# A minibinder against a bacterial thioesterase domain

The target is a bacterial thioesterase domain-containing protein, and the binder has 73 residues. Every structure and outcome here is a model's prediction, untested by experiment.

Target sequence: MTDGFAMPVRVYIEDTDAGGIVYYVNYLKFMERARSEWLRELGLNQQTLLDEGTQLVVYRIACRYAKPARLDDALTVTATMANQGRCRMTFEQQVWRDKELLCSATVEIACLSADTLRPKAWPASLDLSVSAH

Starting binder: DDDLNVMYIEMEIFVDGKQITIVVIIEDKDGKVVVPVYFYDEDGNEIDKVDAKEKVKVEVNFLGIPVTIEIEL

Predicted structure:
Amino acid sequence: MTDGFAMPVRVYIEDTDAGGIVYYVNYLKFMERARSEWLRELGLNQQTLLDEGTQLVVYRIACRYAKPARLDDALTVTATMANQGRCRMTFEQQVWRDKELLCSATVEIACLSADTLRPKAWPASLDLSVSAH
Amino acid sequence: DDDLNVMYIEMEIFVDGKQITIVVIIEDKDGKVVVPVYFYDEDGNEIDKVDAKEKVKVEVNFLGIPVTIEIEL
């Protein structure tokens, strides 16, 4: 099942430096929002996962900034779950201005016990191999 | 298999038409968070930081600890 998710983001002045260019950190924030909204498409959010004893953490980001986003740009931020292991998940994410690719990233997520912070298997709600049955 | 007490952030950016790679490693070393930062040119050679008068800010959560890194290029 292809689960490409995309969301619009408008660049506001708070996102930019004095020259109207988006700070690099804010691309990571846009991408985190996209992953959070991807969870909502599954009927989940960070709080419901925490209540079930699951915490998701990012442990690796590889990000390529090809072109700057600017004040007032209308962006499309994508999130595609590319691979799911027993306790890890990889997202491929992109930031577009119309048909122009501005930024791409690979984001690796670990499933942890919220109590111990040790890796654990995905809960059934996020085990996509189970949902395919 | 990566250790979850270490987080890696790799950023490829362009400065004056040349690719620079910034690698940020966040690690728990004897109960203390340390954040070594490395710079590489487009050929993969480690370099000193570039004097480009720019700052890169990274904000992440590392094992429940908010970490903010400012990198001068």

The binder's first strand pairs with a target strand, making backbone hydrogen bonds from Tyr8, Glu10 and Glu12 to the target's Tyr59, Ile61, Cys63 and Tyr65. Just before this strand, binder Leu4 rests against the target's Tyr59, Ala110, Leu112 and Pro119. The binder's fifth strand meets the target's helical residues Tyr24, Val25 and Lys29.

Each round changes the parent, the best binder so far.

## The paired strand and its neighbours

Round 1. The binder with valine in place of Ile9 and aspartate in place of Leu63 is predicted to underperform the parent badly. It has no reliable pose. In the parent, Ile9 only grazes the target's Ile61, and Leu63, in a loop, grazes the target's Leu112 and Leu117. A charge beside those leucines may be costly, but the two changes are not separated.

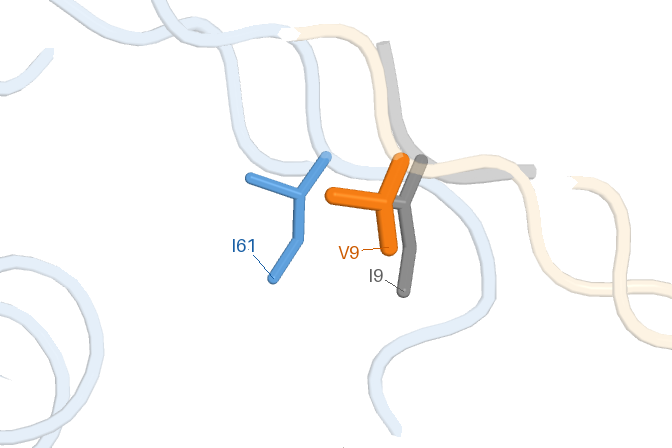
Valine in place of Ile9 near target Ile61, with the old side chain gray, the new one orange and target residues blue. Throughout, dashed lines are the polar contacts of just the one model drawn; the discussion ignores those that don't recur across predictions.

Round 2. According to the prediction, the variant with valine in place of Leu4 and serine in place of Ile13 binds much like the parent. Val4 reaches only Leu112 on the target. Ser13 trades packing against the target's Tyr24 and Tyr65 for a hydrogen bond to Tyr24. Binder Met11 gains contact with target Cys63, while binder Phe14 leaves target Ala66. Gains and losses may cancel, and the parent stays.

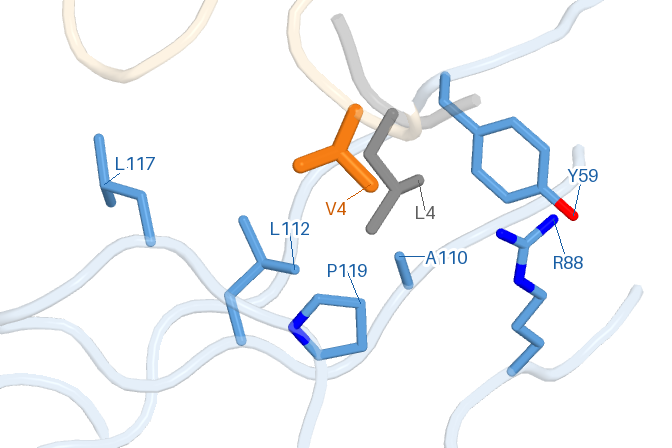
Valine in place of Leu4, with target Tyr59, Arg88, Ala110, Leu112, Leu117 and Pro119.

Round 3. Isoleucine in place of Tyr8 and methionine in place of Ile13 are together predicted to stabilize binding. Ile8 keeps the backbone bonds to the target's Tyr59 and Ile61, and Met13 lies against the same target tyrosines as before, so the contacts do not explain the gain. Both changes carry forward.

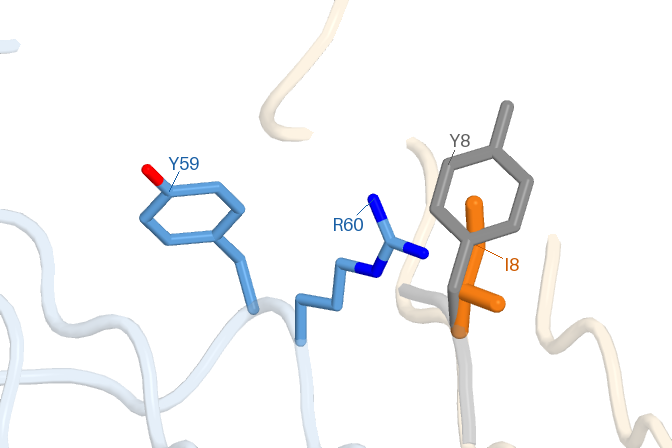
Isoleucine in place of Tyr8, beside target Tyr59 and Arg60.

Round 4. Alanine in place of Met7, asparagine in place of Ile8 and arginine in place of Lys57, against the parent: the predicted advantage goes to the parent, by far. No dependable pose emerges. Alanine lacks methionine's reach across the target's Val58, Tyr59 and Ile61, and asparagine tends to suit strands poorly. Either could matter, as could replacing Lys57, whose backbone bonds to target Val25.

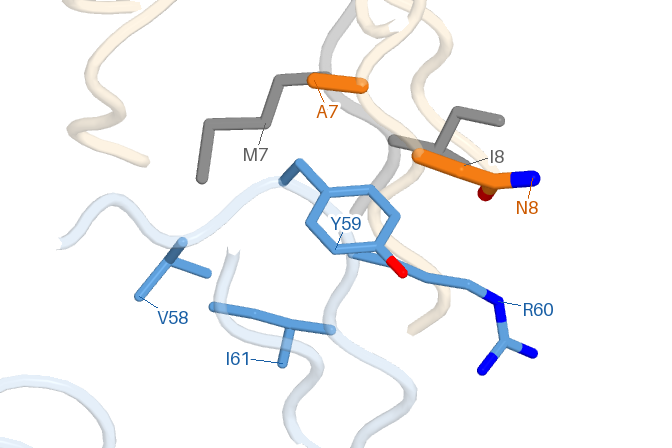
Asparagine in place of Ile8 and alanine in place of Met7, along target Val58, Tyr59, Arg60 and Ile61.

Round 5. With tryptophan in place of Ile8, the binder likely ranks below the parent. The backbone bonds persist, and the ring adds packing against the target's Arg60. That extra contact brings no predicted benefit, perhaps because so bulky a group fits awkwardly beside the paired strands.

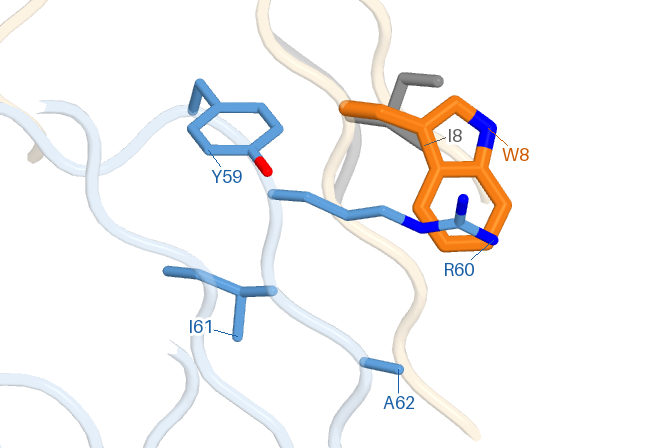
Tryptophan in place of Ile8, with target Tyr59, Arg60, Ile61 and Ala62.

Round 6. With alanine in place of Ile9 and leucine in place of Glu10, the modelled interaction is severely undermined. The pose becomes uncertain. Besides its backbone bonds, Glu10 packs against the target's Ala62 and forms a salt bridge with its Arg60, which leucine cannot do. Alanine may also weaken the binder's strand.

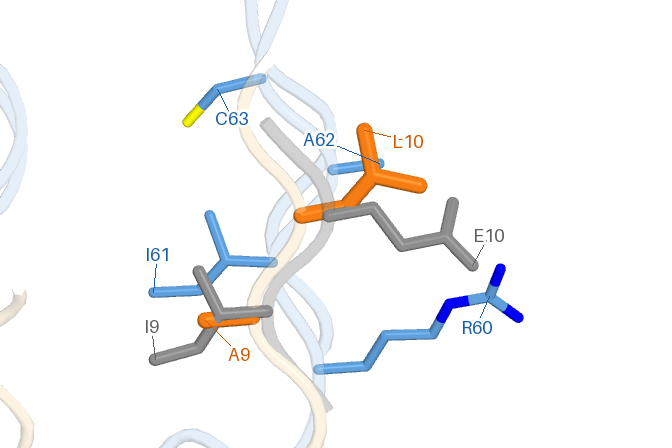
Leucine in place of Glu10 and alanine in place of Ile9, overlaid on the parent's pose beside target Arg60, Ile61, Ala62 and Cys63.

Round 7. The binder with asparagine in place of Met7, tyrosine in place of Glu10 and glutamine in place of Glu12 is expected to fall far short of the parent. It finds no convincing pose. The changes remove a hydrophobic side chain and the charges that pair with the target's Arg60 and Arg64, so the cause cannot be singled out.

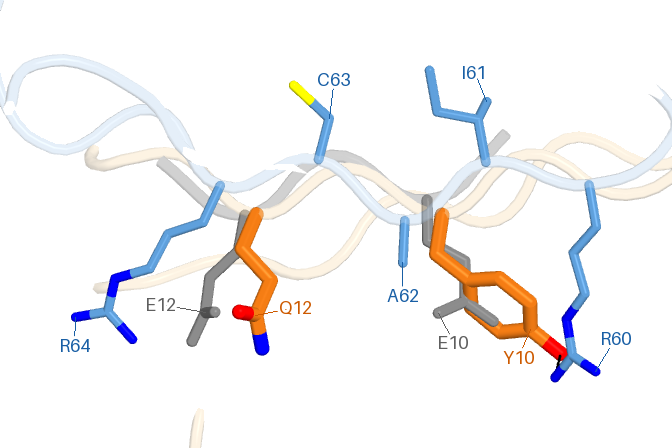
Tyrosine in place of Glu10 and glutamine in place of Glu12, along target Arg60 through Arg64.

## The N-terminal loop and the strand's start

Round 8. According to the prediction, the variant with phenylalanine in place of Leu4, valine in place of Ile9 and glutamine in place of Glu12 binds better than the parent. Phe4 keeps leucine's partners and also reaches the target's Arg88, plausibly filling this patch more fully. Val9 still grazes target Ile61, and binder Leu63 now packs against target Val57. Gln12 loses the salt bridge to target Arg64 but retains its packing and backbone bonds.

All three changes carry forward. Since Val9 is tolerated here, Asp63 becomes the likelier cause of the round 1 loss.

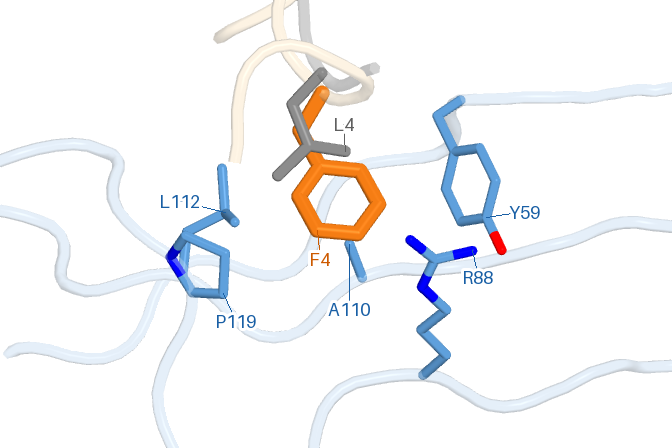
Phenylalanine in place of Leu4, among target Tyr59, Arg88, Ala110, Leu112 and Pro119.

Round 9. Aspartate in place of Phe4, isoleucine in place of Met13 and valine in place of Ile26 are predicted to destabilize binding greatly. Asp4 merely brushes the target's Pro119. Binder Met7 loses target Ile61 and binder Leu63 loses target Val57, although binder Phe14 gains target Arg64. Ile13 keeps its tyrosine contacts and position 26 has no lasting ones, so exchanging a ring for a charge on a largely hydrophobic patch is the probable cause.

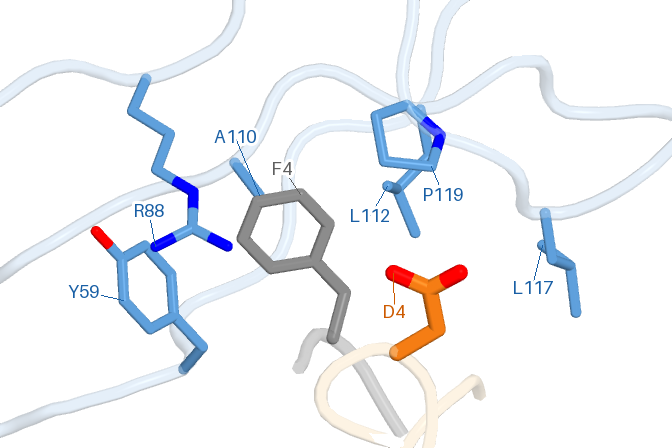
Aspartate in place of Phe4, with target Tyr59, Arg88, Ala110, Leu112, Leu117 and Pro119.

Round 10. Valine in place of Met7, against the parent: the parent has a large predicted advantage. Valine retains the target's Tyr59 but loses its Val58 and Ile61, and binder Leu63 again leaves target Val57. This lone change suggests that position 7 needs length as well as hydrophobicity.

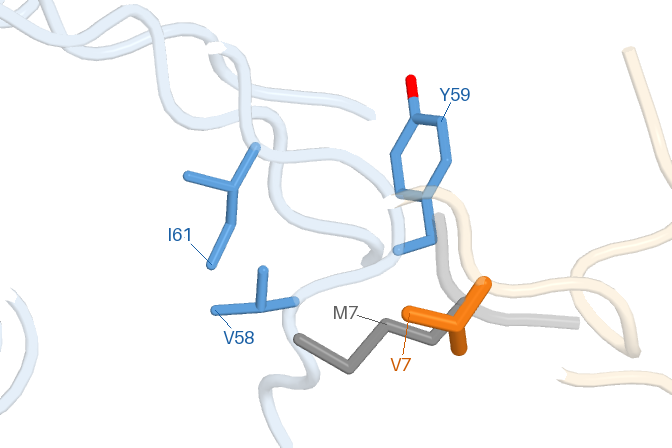
Valine in place of Met7, facing target Val58, Tyr59 and Ile61.

## Along the strand and around the rim

Round 11. With glycine in place of Lys53, the binder likely ranks above the parent. Neither residue makes steady target contact from this fifth-strand position. Elsewhere, binder Asp2 gains a salt bridge to the target's Arg88, so the effect may be indirect. Gly53 carries forward.

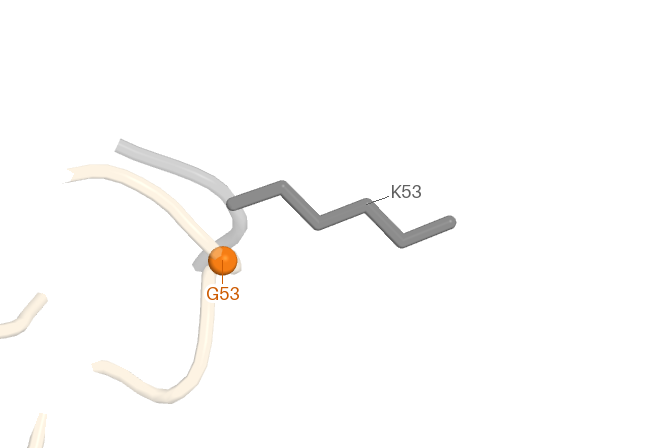
Glycine in place of Lys53, with no target residue close enough to draw.

Round 12. With leucine in place of Met11, glutamate in place of Gln19 and lysine in place of Glu46, the modelled interaction is reinforced. Leu11 packs against the target's Tyr65 as methionine did, and loop position 46 stays clear of the target. Glu19, on the second strand, makes a new salt bridge to target Arg64, while binder Gln12 gives up a hydrogen bond to that arginine. The charge pair is a plausible contributor, and all three changes carry forward.

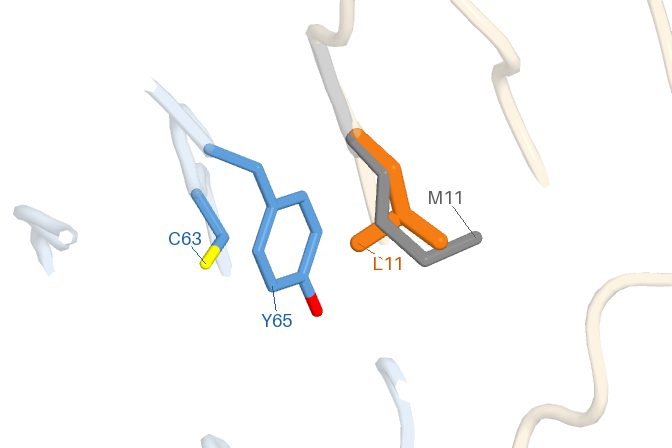
Leucine in place of Met11, near target Cys63 and Tyr65.

Round 13. The binder with glutamine in place of Ile8 is predicted to roughly match the parent. The backbone bonds to the target's Tyr59 and Ile61 remain, suggesting that this position works mainly through its main chain and accepts a polar group of moderate size. The parent keeps Ile8.

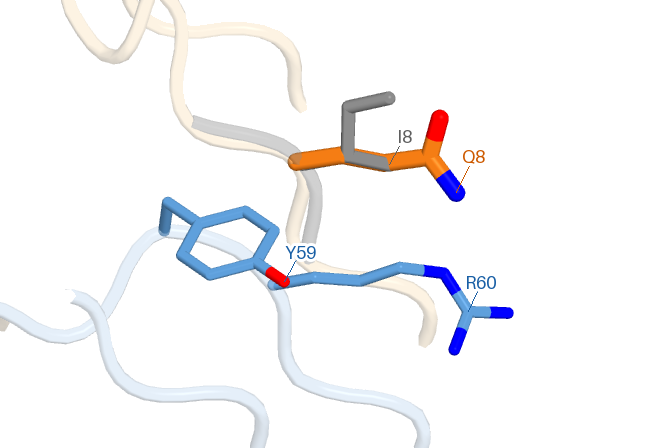
Glutamine in place of Ile8, beside target Tyr59 and Arg60.

Round 14. According to the prediction, the variant with alanine in place of Glu59 and phenylalanine in place of Leu63 binds worse than the parent. Ala59 loses the salt bridge to the target's Lys29 and most of the contact with its Val25. Phe63 meets target Val57 just as leucine did, making the missing glutamate the likelier explanation.

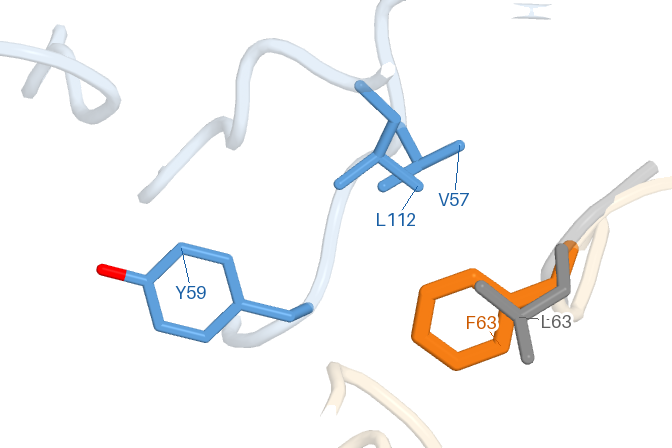
Phenylalanine in place of Leu63, near target Val57, Tyr59 and Leu112.

Round 15. Histidine in place of Val56 is predicted to destabilize binding. Both residues pack against the target's Tyr24, leaving the loss unexplained by contacts. Valine's compact, nonpolar shape may suit this strand position better.

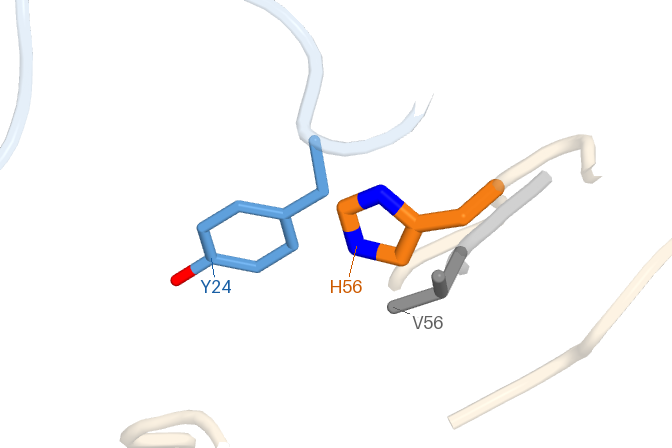
Histidine in place of Val56, against target Tyr24.

Round 16. Isoleucine in place of Val6, aspartate in place of Ile8 and glutamine in place of Met13, against the parent: the prediction heavily favors the parent. No trustworthy pose forms. Val6 only skims the target's Tyr59, whereas Ile8 bonds to the target strand and Met13 rests on the target's Tyr24 and Tyr65. Aspartate, a poor strand former, may disrupt the pairing, though its effect is not isolated.

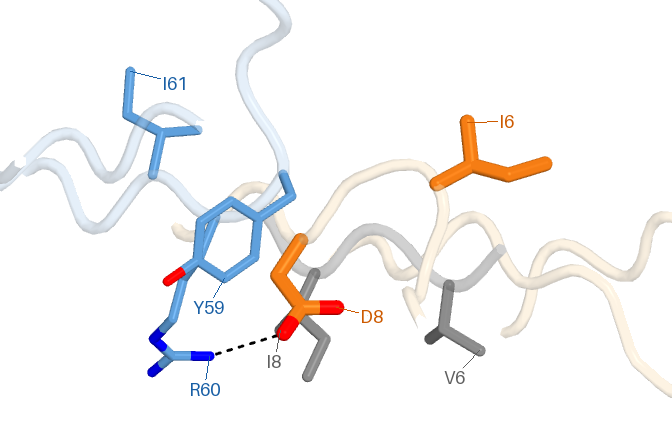
Aspartate in place of Ile8 and isoleucine in place of Val6, along target Tyr59, Arg60 and Ile61.

## The whole interface

The best design comes from round 12. It is predicted to bind far better than the start, with a confidently modelled interface.

Final binder: DDDFNVMIVELQMFVDGKEITIVVIIEDKDGKVVVPVYFYDEDGNKIDKVDAGEKVKVEVNFLGIPVTIEIEL

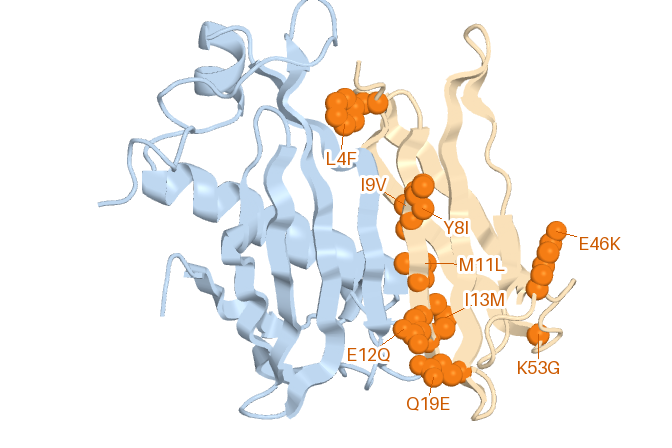
The final complex, with the target pale blue, the binder pale orange and side chains that differ from the start as orange spheres.

The predictions favor a binder strand that pairs with the target from Tyr59 to Tyr65 through the backbones of positions 8, 10 and 12. They favor hydrophobic side chains alongside: phenylalanine at 4 for the patch around target Leu112, a long methionine at 7 reaching target Val58 and Ile61, and leucine at 63 against target Val57. At the other end, binder Leu11, Met13 and Val56 cover the target's Tyr65 and Tyr24.

Acidic residues meet the surrounding positive charges: binder Glu10, Glu19 and Glu59 pair with target Arg60, Arg64 and Lys29, and binder Asp1 and Asp2 with target Arg118 and Arg88. Position 8 accepts isoleucine or glutamine.

The predictions argue against a short side chain at 7, tryptophan at 8 and histidine at 56. Less certainly, because these come with other changes, they disfavor aspartate at 4, 8 or 63, asparagine at 8, and losing the glutamate at 10 or 59.